The problem this site poses is how to grip a surface that mixes greasy side chains with the exposed backbone of beta strands. Nonpolar groups need close-fitting partners, while any backbone amide or carbonyl that gets buried needs a hydrogen bond to replace the water it loses. The target is an AraC family transcriptional regulator from an unclassified Mesorhizobium, possibly just one domain of it, and the binder is a nanobody.

Target: MAKLNIILGIAETQSKEAGMKPVMSDSFVAVETLVVTQVTQKSAVMCEETDQVWMLTALGGDVWVQFGGDPNAVVGDCLPLIAGVPYTFSASPGFTLAVISE

Starting nanobody: QVQLVESGGGLVQAGGSLRLSCAASGSISRILFNGWYRQAPGKQRELVAAIPENGPTIYADSVKGRFTISRDNAKNTVYLQMNSLKPGDTAVYYCNLILIDGEEQYSYWGQGTQVTVSS

A model of the two together, with the target as the first chain:
């Protein structure tokens, strides 16, 4: 059974010497784990601020993700996440996510 | 909107190499995901390789160590270097680009380019 672990976090400023991308603060805004089915599941977690970041990890199976204000996920036609791999994405205020599996 | 044009496909002997290109044109702002899928006759379309916005490059297990994906941001072009090709790599290869414009997530597909690997 596939699951999606959702962490909404806060981007922090990186060292100016490196010009590196921001990292996520270890003080998370929200954590949610969804059981992913063949019917779209929507997150309760919503991005509220421009400095927020999604960290998403699929567990037990690959999943398909759609971000948006009222998202709907479609197998084969949105963002694929490979099980066991953490992915991060800048979050947009007002966005939630939807997730579905094959 | 956005158009994707694939090129670089063709017929090649097993053990050979090909380099696919996918040039994107139009209004391209924030790329969430850019990559390659393939579909062999009678099979489902499968992810081959992709570059997500943040995170490790994705490769299907069947192509790891043989294929390399890369992206030229100045040209809005994603490439797939395919080495040590096998007959099982024969398929139509499709470019996929996923954008987010602050309001919605959009998925774009190319028309596909045929890769045929003869034994």
């Amino acid at each position: 059974m596939a699951k999606l672990n959702i962490i909404l976090g806060i981007a922090e400023t990186q060292s100016k010497e490196a010009g590196m991308k921001p990292v996520m603060s270890d003080s998370f805004v929200a954590v949610e784990t969804l059981v992913v089915t063949q019917v779209t599941q929507k997150s309760a977690v919503m991005c509220e601020e421009t400095d927020q970041v999604w960290m998403l990890t699929a567990l037990g199976g690959d999943v398909w993700v759609q971000f948006g204000g009222d998202p709907n996920a479609v197998v084969g036609d949105c963002l694929p996440l490979i099980a066991g791999v953490p992915y991060t994405f800048s979050a947009s205020p007002g966005f939630t996510l939807a997730v579905i599996s094959e | 909107q956005v158009q994707l044009v694939e090129s670089g496909g063709g017929l090649v002997q097993a053990g050979g190499s090909l380099r696919l290109s996918c040039a994107a044109s139009g209004s391209i702002s924030r790329i969430l995901f850019n990559g390659w899928y393939r579909q062999a006759p009678g099979k489902q379309r499968e992810l081959v390789a992709a570059i997500p916005e943040n995170g490790p490059t994705i490769y299907a297990d069947s192509v790891k160590g043989r294929f390399t994906i890369s992206r030229d941001n100045a040209k809005n072009t994603v490439y797939l270097q395919m080495n040590s090709l096998k007959p099982g790599d024969t398929a139509v290869y499709y470019c996929n680009l996923i954008l987010i414009d602050g309001e919605e997530q959009y998925s774009y597909w190319g028309q596909g380019t045929q890769v045929t690997v003869s034994s």

All structures and outcomes here are computational predictions, with no lab measurement behind them. Numbering runs sequentially along each chain and follows no antibody scheme. Each trial mutates the current lead, the best nanobody so far.

## Trial 1: position 100

The mutation p.Ile100Tyr replaces a CDR3 isoleucine that rests against target Phe95. Engagement with the target likely fades sharply, and the starting design stays. No reliable binding pose emerges; perhaps the longer, hydroxyl-tipped ring does not fit here.

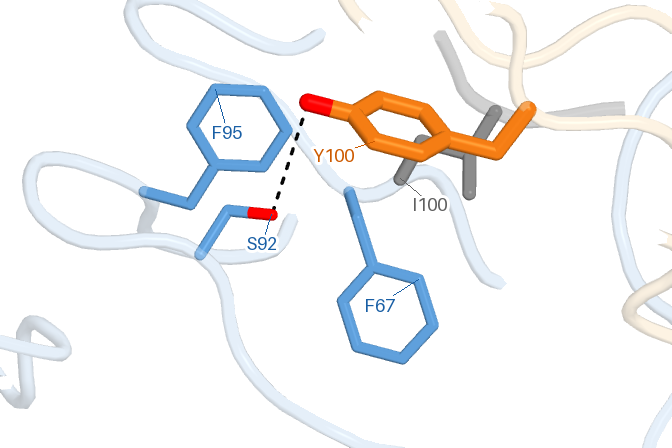
Binder p.Ile100Tyr near target Phe67, Ser92 and Phe95, with the old side chain gray, the new one orange and target residues blue. Each close-up shows one of several predicted models, with close polar atoms joined by dashes; only those that persist from model to model count as bonds in the text.

## Trial 2: position 32

In CDR1, p.Leu32Ile alters a side chain touching target Phe67 and Phe89. With the starting design as the baseline, it raises predicted affinity and becomes the current lead. Isoleucine touches the same two rings, so the contacts do not explain the gain, though branching nearer the backbone may improve the fit.

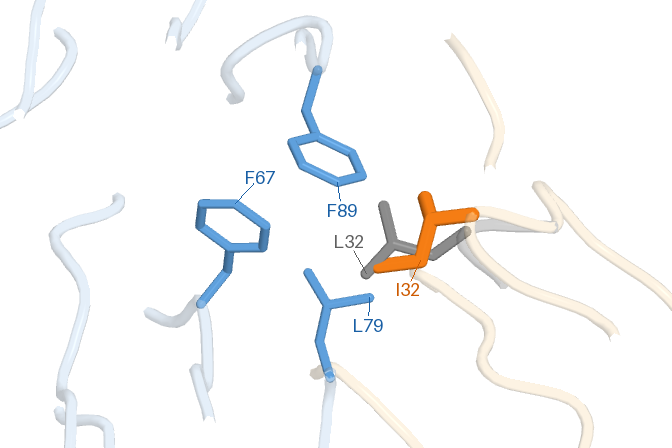
Binder p.Leu32Ile with target Phe67, Leu79 and Phe89.

## Trial 3: positions 33 and 103

Next is p.Phe33Met/p.Glu103Asp. Binder Phe33 lies against target Leu79 and Pro80, while CDR3's Glu103 only grazes target Gly68, Gly69 and Phe95. Engineered into the current lead, the pair tightens modelled binding, and both are kept.

Each new residue retains its predecessor's partners. Binder Ile32, Leu47 and Trp109 gain packing on target Leu79, Pro80 and Asp77 respectively, while binder Asn54 and Ser107 lose some contact. The interface may be resettling, but neither mutation can be credited alone.

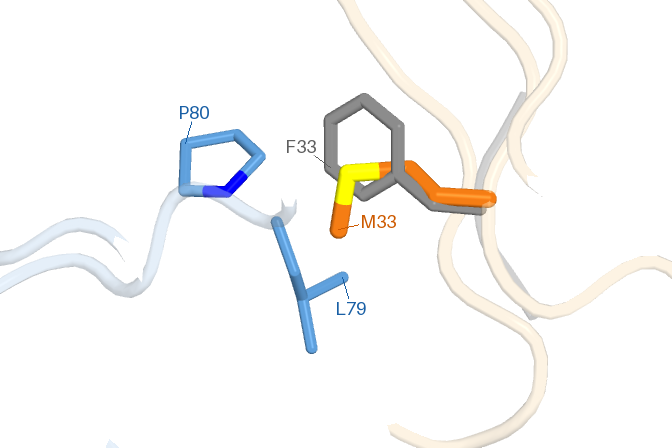
Binder p.Phe33Met with target Leu79 and Pro80.

## Trial 4: positions 52, 54, 56 and 103

The set p.Pro52Arg/p.Asn54His/p.Pro56Leu/p.Asp103Gly mostly concerns CDR2, where Pro52 touches target Tyr87, Asn54 hydrogen-bonds to the target's Thr88 backbone, and Pro56 touches target Val85. Binder Asp103 is peripheral. Due to these mutations, the computed interaction is severely undermined, and all are dropped. The complex has no dependable pose. Losing two prolines could loosen the loop, and arginine brings charge to a nonpolar patch, but the causes cannot be separated.

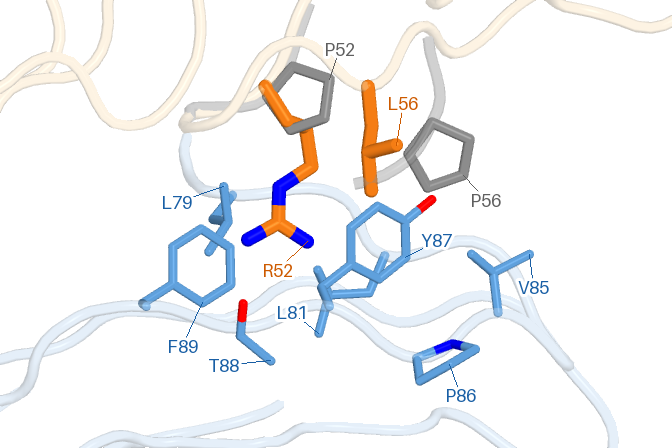
Binder p.Pro52Arg/p.Pro56Leu laid onto the earlier design's pose, near target Leu79, Val85, Tyr87 and Phe89.

## Trial 5: position 52

The single mutation p.Pro52Tyr replaces the proline that touches target Tyr87. The predicted outcome is a gain of affinity, making this the current lead. Tyrosine reaches target Leu79, Pro80, Tyr87 and Phe89 and hydrogen-bonds to the Pro80 backbone. It probably suits the site because its ring covers a hydrophobic patch while its hydroxyl satisfies a polar group there.

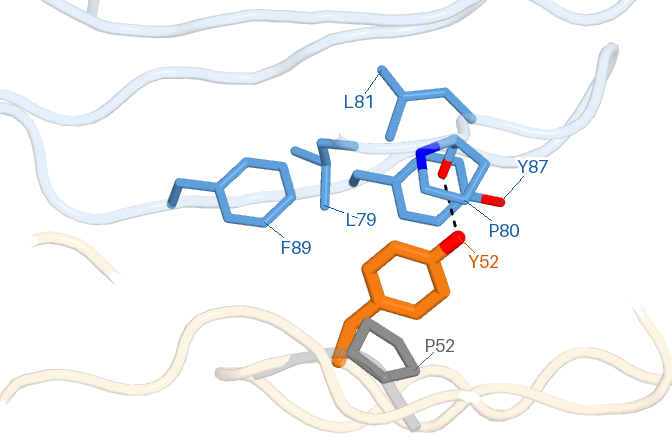
Binder p.Pro52Tyr with target Leu79, Pro80, Leu81, Tyr87 and Phe89.

## Trial 6: positions 30, 33, 58 and 101

In p.Arg30Ser/p.Met33Phe/p.Ile58Val/p.Asp101Ser, the outgoing Arg30 touches target Ser90 and bonds to its backbone. Binder Met33 sits on target Leu79 and Pro80, Ile58 on target Ile82 and Val85, and Asp101 has no lasting contact. This variant's engagement likely intensifies, and all four mutations carry forward.

Neither serine holds a steady contact, the restored Phe33 keeps methionine's partners, and Val58 retains only target Ile82. Binder Glu53 gains a hydrogen bond to target Ser90, possibly offsetting the arginine's loss, and binder Gln105 adds packing on target Phe67. The gain belongs to the set as a whole.

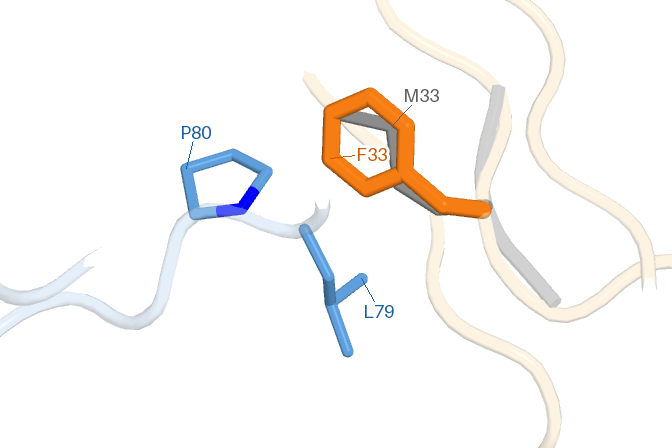
Binder p.Met33Phe with target Leu79 and Pro80.

## Trial 7: positions 32, 33, 98 and 104

With p.Ile32Pro/p.Phe33Leu/p.Ile98Pro/p.Glu104Leu, three packing residues change: Ile32 on target Phe67, Leu79 and Phe89, Phe33 on target Leu79 and Pro80, and Ile98 on target Cys78 and Leu79. Binder Glu104 just brushes target Phe95. Against the current lead, predicted affinity falls steeply, so the set is discarded. No convincing pose forms. Prolines restrict the backbone and remove its amide hydrogens, so they may distort both loops around target Leu79.

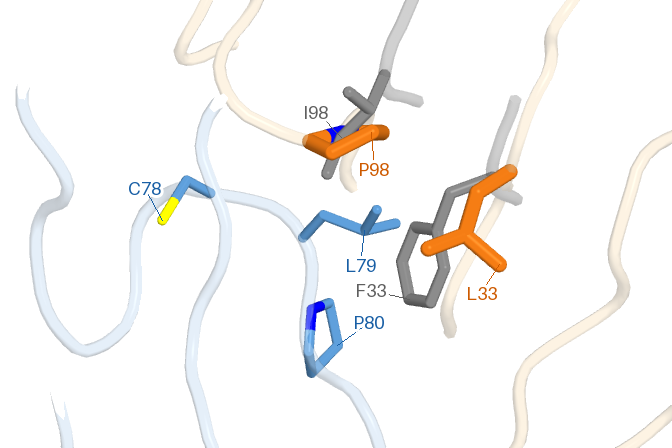
Binder p.Phe33Leu/p.Ile98Pro laid onto the earlier design's pose, near target Cys78, Leu79 and Pro80.

## Trial 8: position 52

The mutation p.Tyr52Arg exchanges the ring that spans target Leu79, Pro80, Tyr87 and Phe89. Built into the current lead, it greatly loosens modelled binding and is rejected. As with the earlier arginine here, no reliable pose appears, plausibly because burying a charge among nonpolar residues is costly.

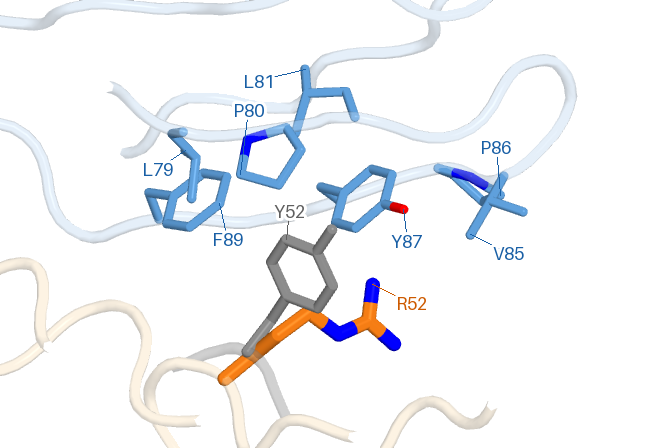
Binder p.Tyr52Arg with target Leu79, Pro80, Tyr87 and Phe89.

## Trial 9: position 52

With p.Tyr52Glu, an acid replaces the same tyrosine and its bond to the target's Pro80 backbone. The computed interaction is badly undermined, so tyrosine stays. Glutamate touches target Tyr87 and Phe89 but misses Leu79 and Pro80, and binder Val58 loses target Ile82. A carboxylate cannot donate a hydrogen bond to a backbone carbonyl, and this patch seems to dislike either charge.

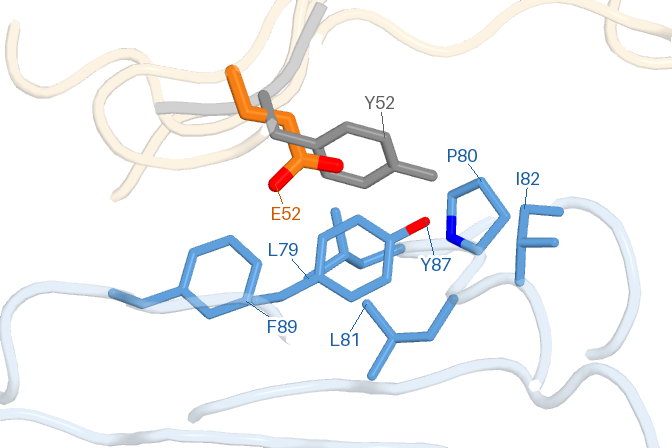
Binder p.Tyr52Glu with target Leu79, Pro80, Ile82, Tyr87 and Phe89.

## Trial 10: positions 52 and 53

The pair p.Tyr52Ile/p.Glu53Asn changes that tyrosine and its neighbour, which touches target Phe89 and hydrogen-bonds to Ser90. The prediction is a loss of affinity, and neither is kept. Ile52 reaches only target Tyr87 and Phe89, while Asn53 keeps Phe89 and trades Ser90 for the Thr88 backbone. The decline is milder than with either charged residue at 52, perhaps because isoleucine is nonpolar, though Asn53 may contribute.

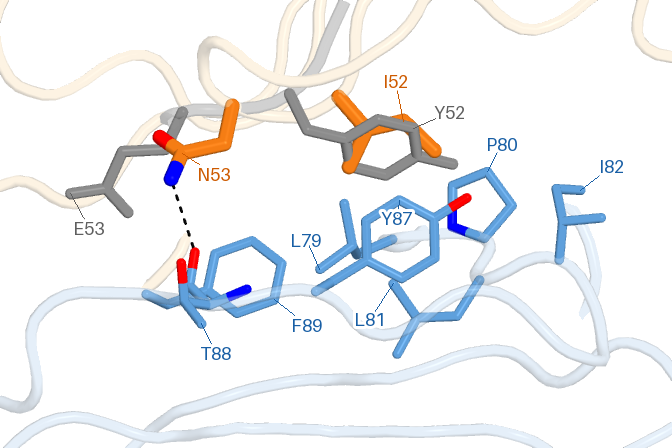
Binder p.Tyr52Ile/p.Glu53Asn with target Leu79, Pro80, Tyr87, Thr88 and Phe89.

## Trial 11: position 103

The mutation p.Asp103Thr alters a residue that skims target Gly68, Gly69 and Phe95. Engagement likely remains about steady, and the current lead keeps aspartate. Threonine makes the same glancing contacts, suggesting that the charge matters little at this rim position.

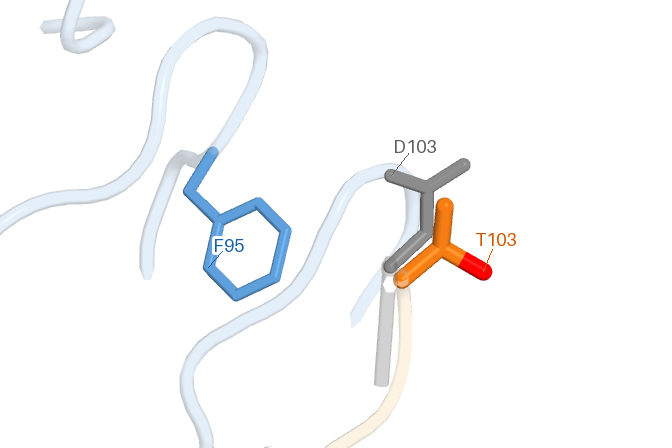
Binder p.Asp103Thr with target Phe95.

## Trial 12: positions 52 and 58

In p.Tyr52Ala/p.Val58Ala, methyl groups replace the tyrosine over target Leu79, Pro80, Tyr87 and Phe89 and the valine on target Ile82. Relative to the current lead, expected affinity is much lower, and both are dropped. Ala58 still touches target Ile82, but Ala52 keeps only Tyr87 and Phe89. Binder Leu47 picks up target Pro80, yet the patch is probably left underfilled.

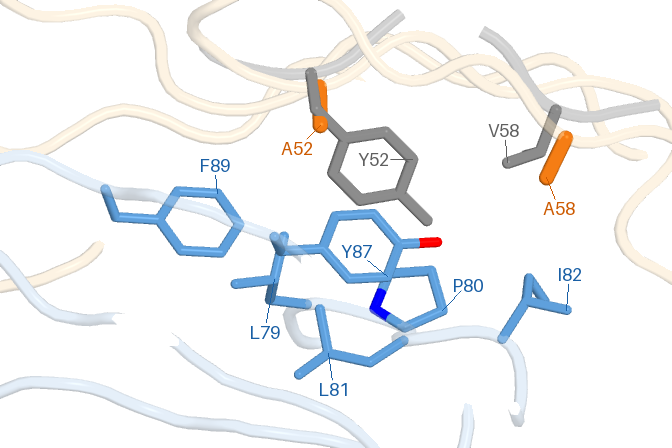
Binder p.Tyr52Ala/p.Val58Ala with target Leu79, Pro80, Ile82, Tyr87 and Phe89.

## Trial 13: position 52

The mutation p.Tyr52Gln puts a neutral amide in place of the ring on that same target patch. It loosens predicted binding considerably and is not adopted. Glutamine touches only target Tyr87, and binder Ile32, Val58 and Ile100 each lose a contact, despite small gains elsewhere. Hydrogen-bonding capacity without the ring's shape appears insufficient.

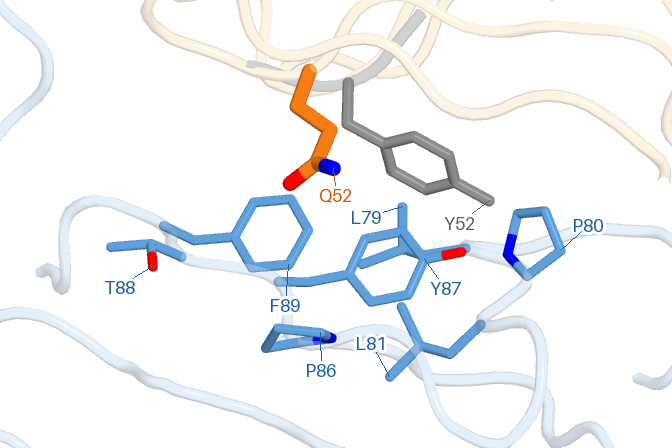
Binder p.Tyr52Gln with target Leu79, Pro80, Tyr87 and Phe89.

## Trial 14: positions 33 and 103

The pair p.Phe33Tyr/p.Asp103Asn adds a hydroxyl to the ring on target Leu79 and Pro80 and neutralizes the aspartate near target Phe95. The modelled interaction is heavily undermined, so the current lead stands.

Tyr33 keeps both partners and Asn103 settles against target Phe95, but binder Tyr37 loses target Trp64 and binder Tyr52 loses target Pro80 packing. Since position 103 tolerates threonine, crowding by the new hydroxyl is the likelier cause, though it is not tested alone.

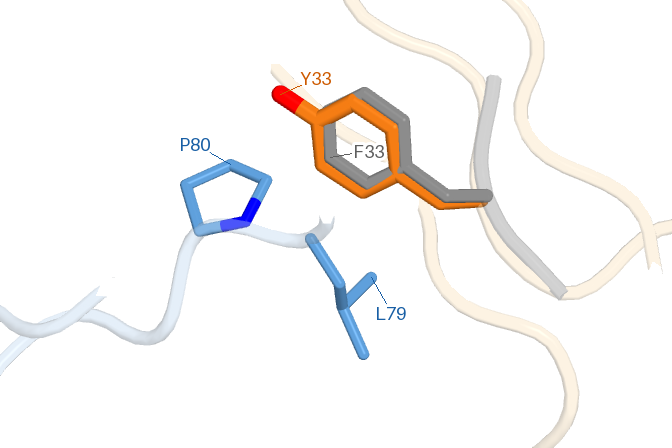
Binder p.Phe33Tyr with target Leu79 and Pro80.

## Trial 15: positions 33 and 52

Both rings that share target Leu79 and Pro80 change in p.Phe33Ile/p.Tyr52Trp. The predicted result is a large loss of affinity, and the pair is discarded. There is no trustworthy pose to inspect. Tryptophan may be too bulky, or isoleucine wrongly shaped for a spot that accepts phenylalanine and methionine.

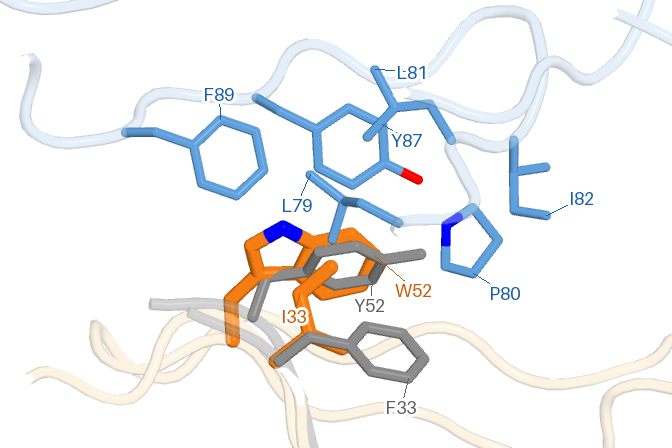
Binder p.Phe33Ile/p.Tyr52Trp laid onto the earlier design's pose, near target Leu79, Pro80, Tyr87 and Phe89.

## Trial 16: positions 103 and 105

In p.Asp103Gln/p.Gln105Asn, the peripheral aspartate changes along with CDR3's Gln105, which hydrogen-bonds to target Gln66 and the backbone of Val65 and Phe67, and packs against Gln66 and Phe67. Engagement likely fades markedly, so neither mutation stays. Gln103 touches target Phe95, while Asn105 merely rests on target Gln66 with no hydrogen bonds. One methylene shorter, its amide probably cannot reach the same partners on the strand.

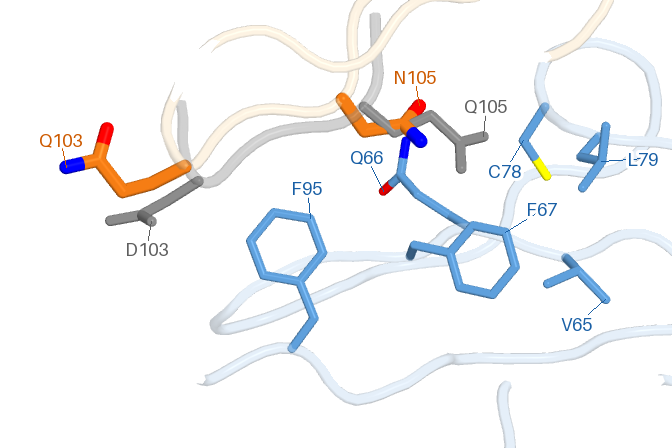
Binder p.Asp103Gln/p.Gln105Asn with target Val65, Gln66, Phe67 and Phe95.

## Trial 17: positions 32 and 53

The pair p.Ile32Thr/p.Glu53Ile swaps polarity at two sites: Ile32 on target Phe67, Leu79 and Phe89, and Glu53 on target Phe89 and Ser90. Compared with the current lead, it lowers computed affinity sharply and is rejected. Thr32 loses target Phe67, and Ile53 only grazes target Thr88, with no bonds to Ser90. Both weaker packing and the missing hydrogen bonds could be responsible.

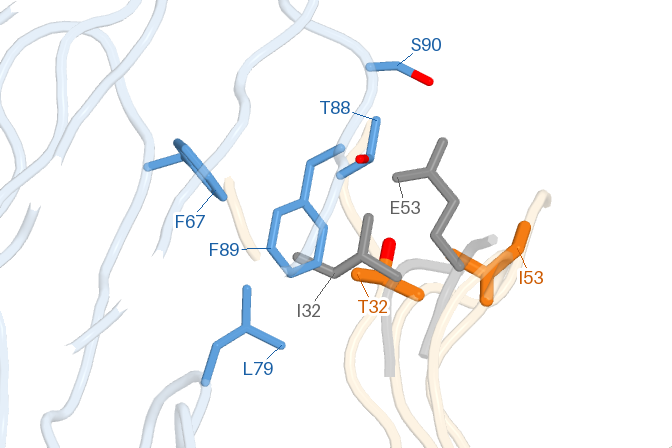
Binder p.Ile32Thr/p.Glu53Ile with target Phe67, Leu79, Thr88, Phe89 and Ser90.

## Trial 18: positions 32 and 54

With p.Ile32Phe/p.Asn54Asp, the isoleucine between target Phe67, Leu79 and Phe89 changes alongside the asparagine bonded to the target's Thr88 backbone. Together they greatly loosen modelled binding, and both are dropped. No pose is predicted with confidence. Phenylalanine may overfill its space, and aspartate lacks asparagine's side-chain donor, so either could be the cause.

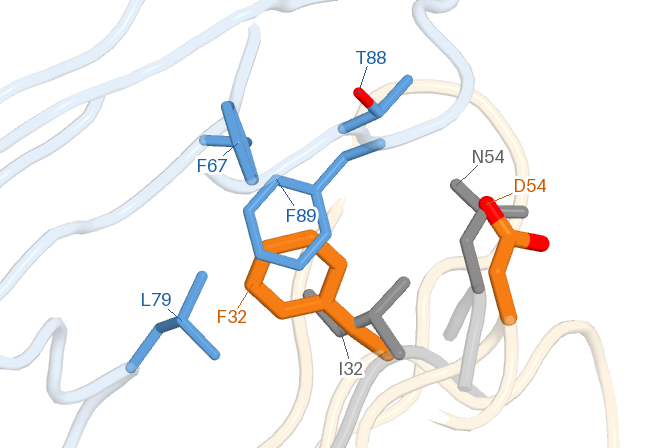
Binder p.Ile32Phe/p.Asn54Asp laid onto the earlier design's pose, near target Phe67, Leu79, Thr88 and Phe89.

## Trial 19: position 105

The mutation p.Gln105Ser shortens the residue bonded along target Val65, Gln66 and Phe67. Due to this change, the predicted interaction is strongly undermined, and glutamine stays. Serine still bonds to target Gln66 and the Phe67 backbone, but loses the Val65 bond, its own backbone bond and the packing. As with asparagine, reach appears to be the limitation.

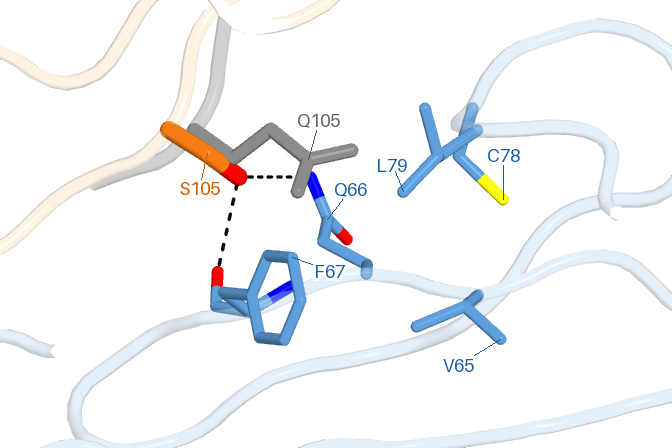
Binder p.Gln105Ser with target Val65, Gln66 and Phe67.

## What this target wants

The best design is the one from trial 6, with a confidently modelled interface and far better predicted binding than the start. It carries p.Arg30Ser/p.Leu32Ile/p.Pro52Tyr/p.Ile58Val/p.Asp101Ser/p.Glu103Asp, and only the mutations at 32 and 52 show a benefit in isolation.

Final nanobody: QVQLVESGGGLVQAGGSLRLSCAASGSISSIIFNGWYRQAPGKQRELVAAIYENGPTVYADSVKGRFTISRDNAKNTVYLQMNSLKPGDTAVYYCNLILISGDEQYSYWGQGTQVTVSS

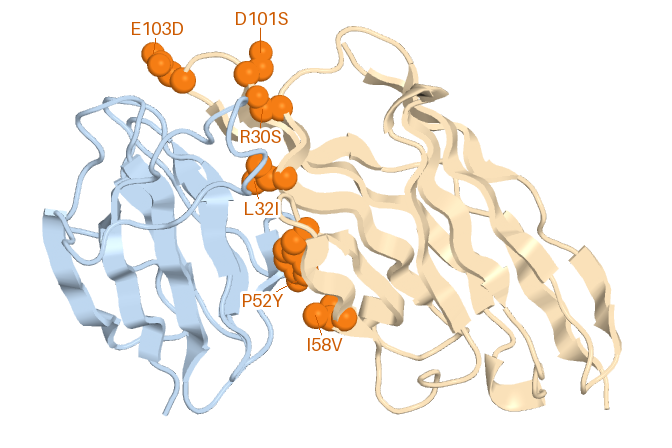
The final complex, with the target pale blue, the binder pale orange and side chains that differ from the start as orange spheres.

The predictions favor closely fitted hydrophobic cover over target Phe67, Leu79, Pro80, Tyr87 and Phe89. On the binder, that means tyrosine at 52, supplying both a ring and a backbone hydrogen bond, isoleucine at 32, and phenylalanine or methionine at 33. Aliphatic residues at 58, 98 and 100 extend the cover to target Ile82, Cys78 and Phe95.

Around this core, the models favor polar groups that reach the target's strands, most clearly binder Gln105 along target Val65 to Phe67. Binder Glu53 and Asn54 bond to target Ser90 and Thr88, though neither is tested alone. Binder Arg45, Ser107 and Trp109 add bonds at target Gly76 and Asp77, and binder Tyr37 rests on target Trp64, all without being varied. Position 103 appears to have some freedom.

The predictions argue against charge or glutamine at binder position 52, a shorter side chain at 105, and tyrosine at 100. With less certainty, since they come in combinations, they also disfavor small or oversized residues at 52, tyrosine at 33, proline at 32 or 98, and polar or bulky residues at 32.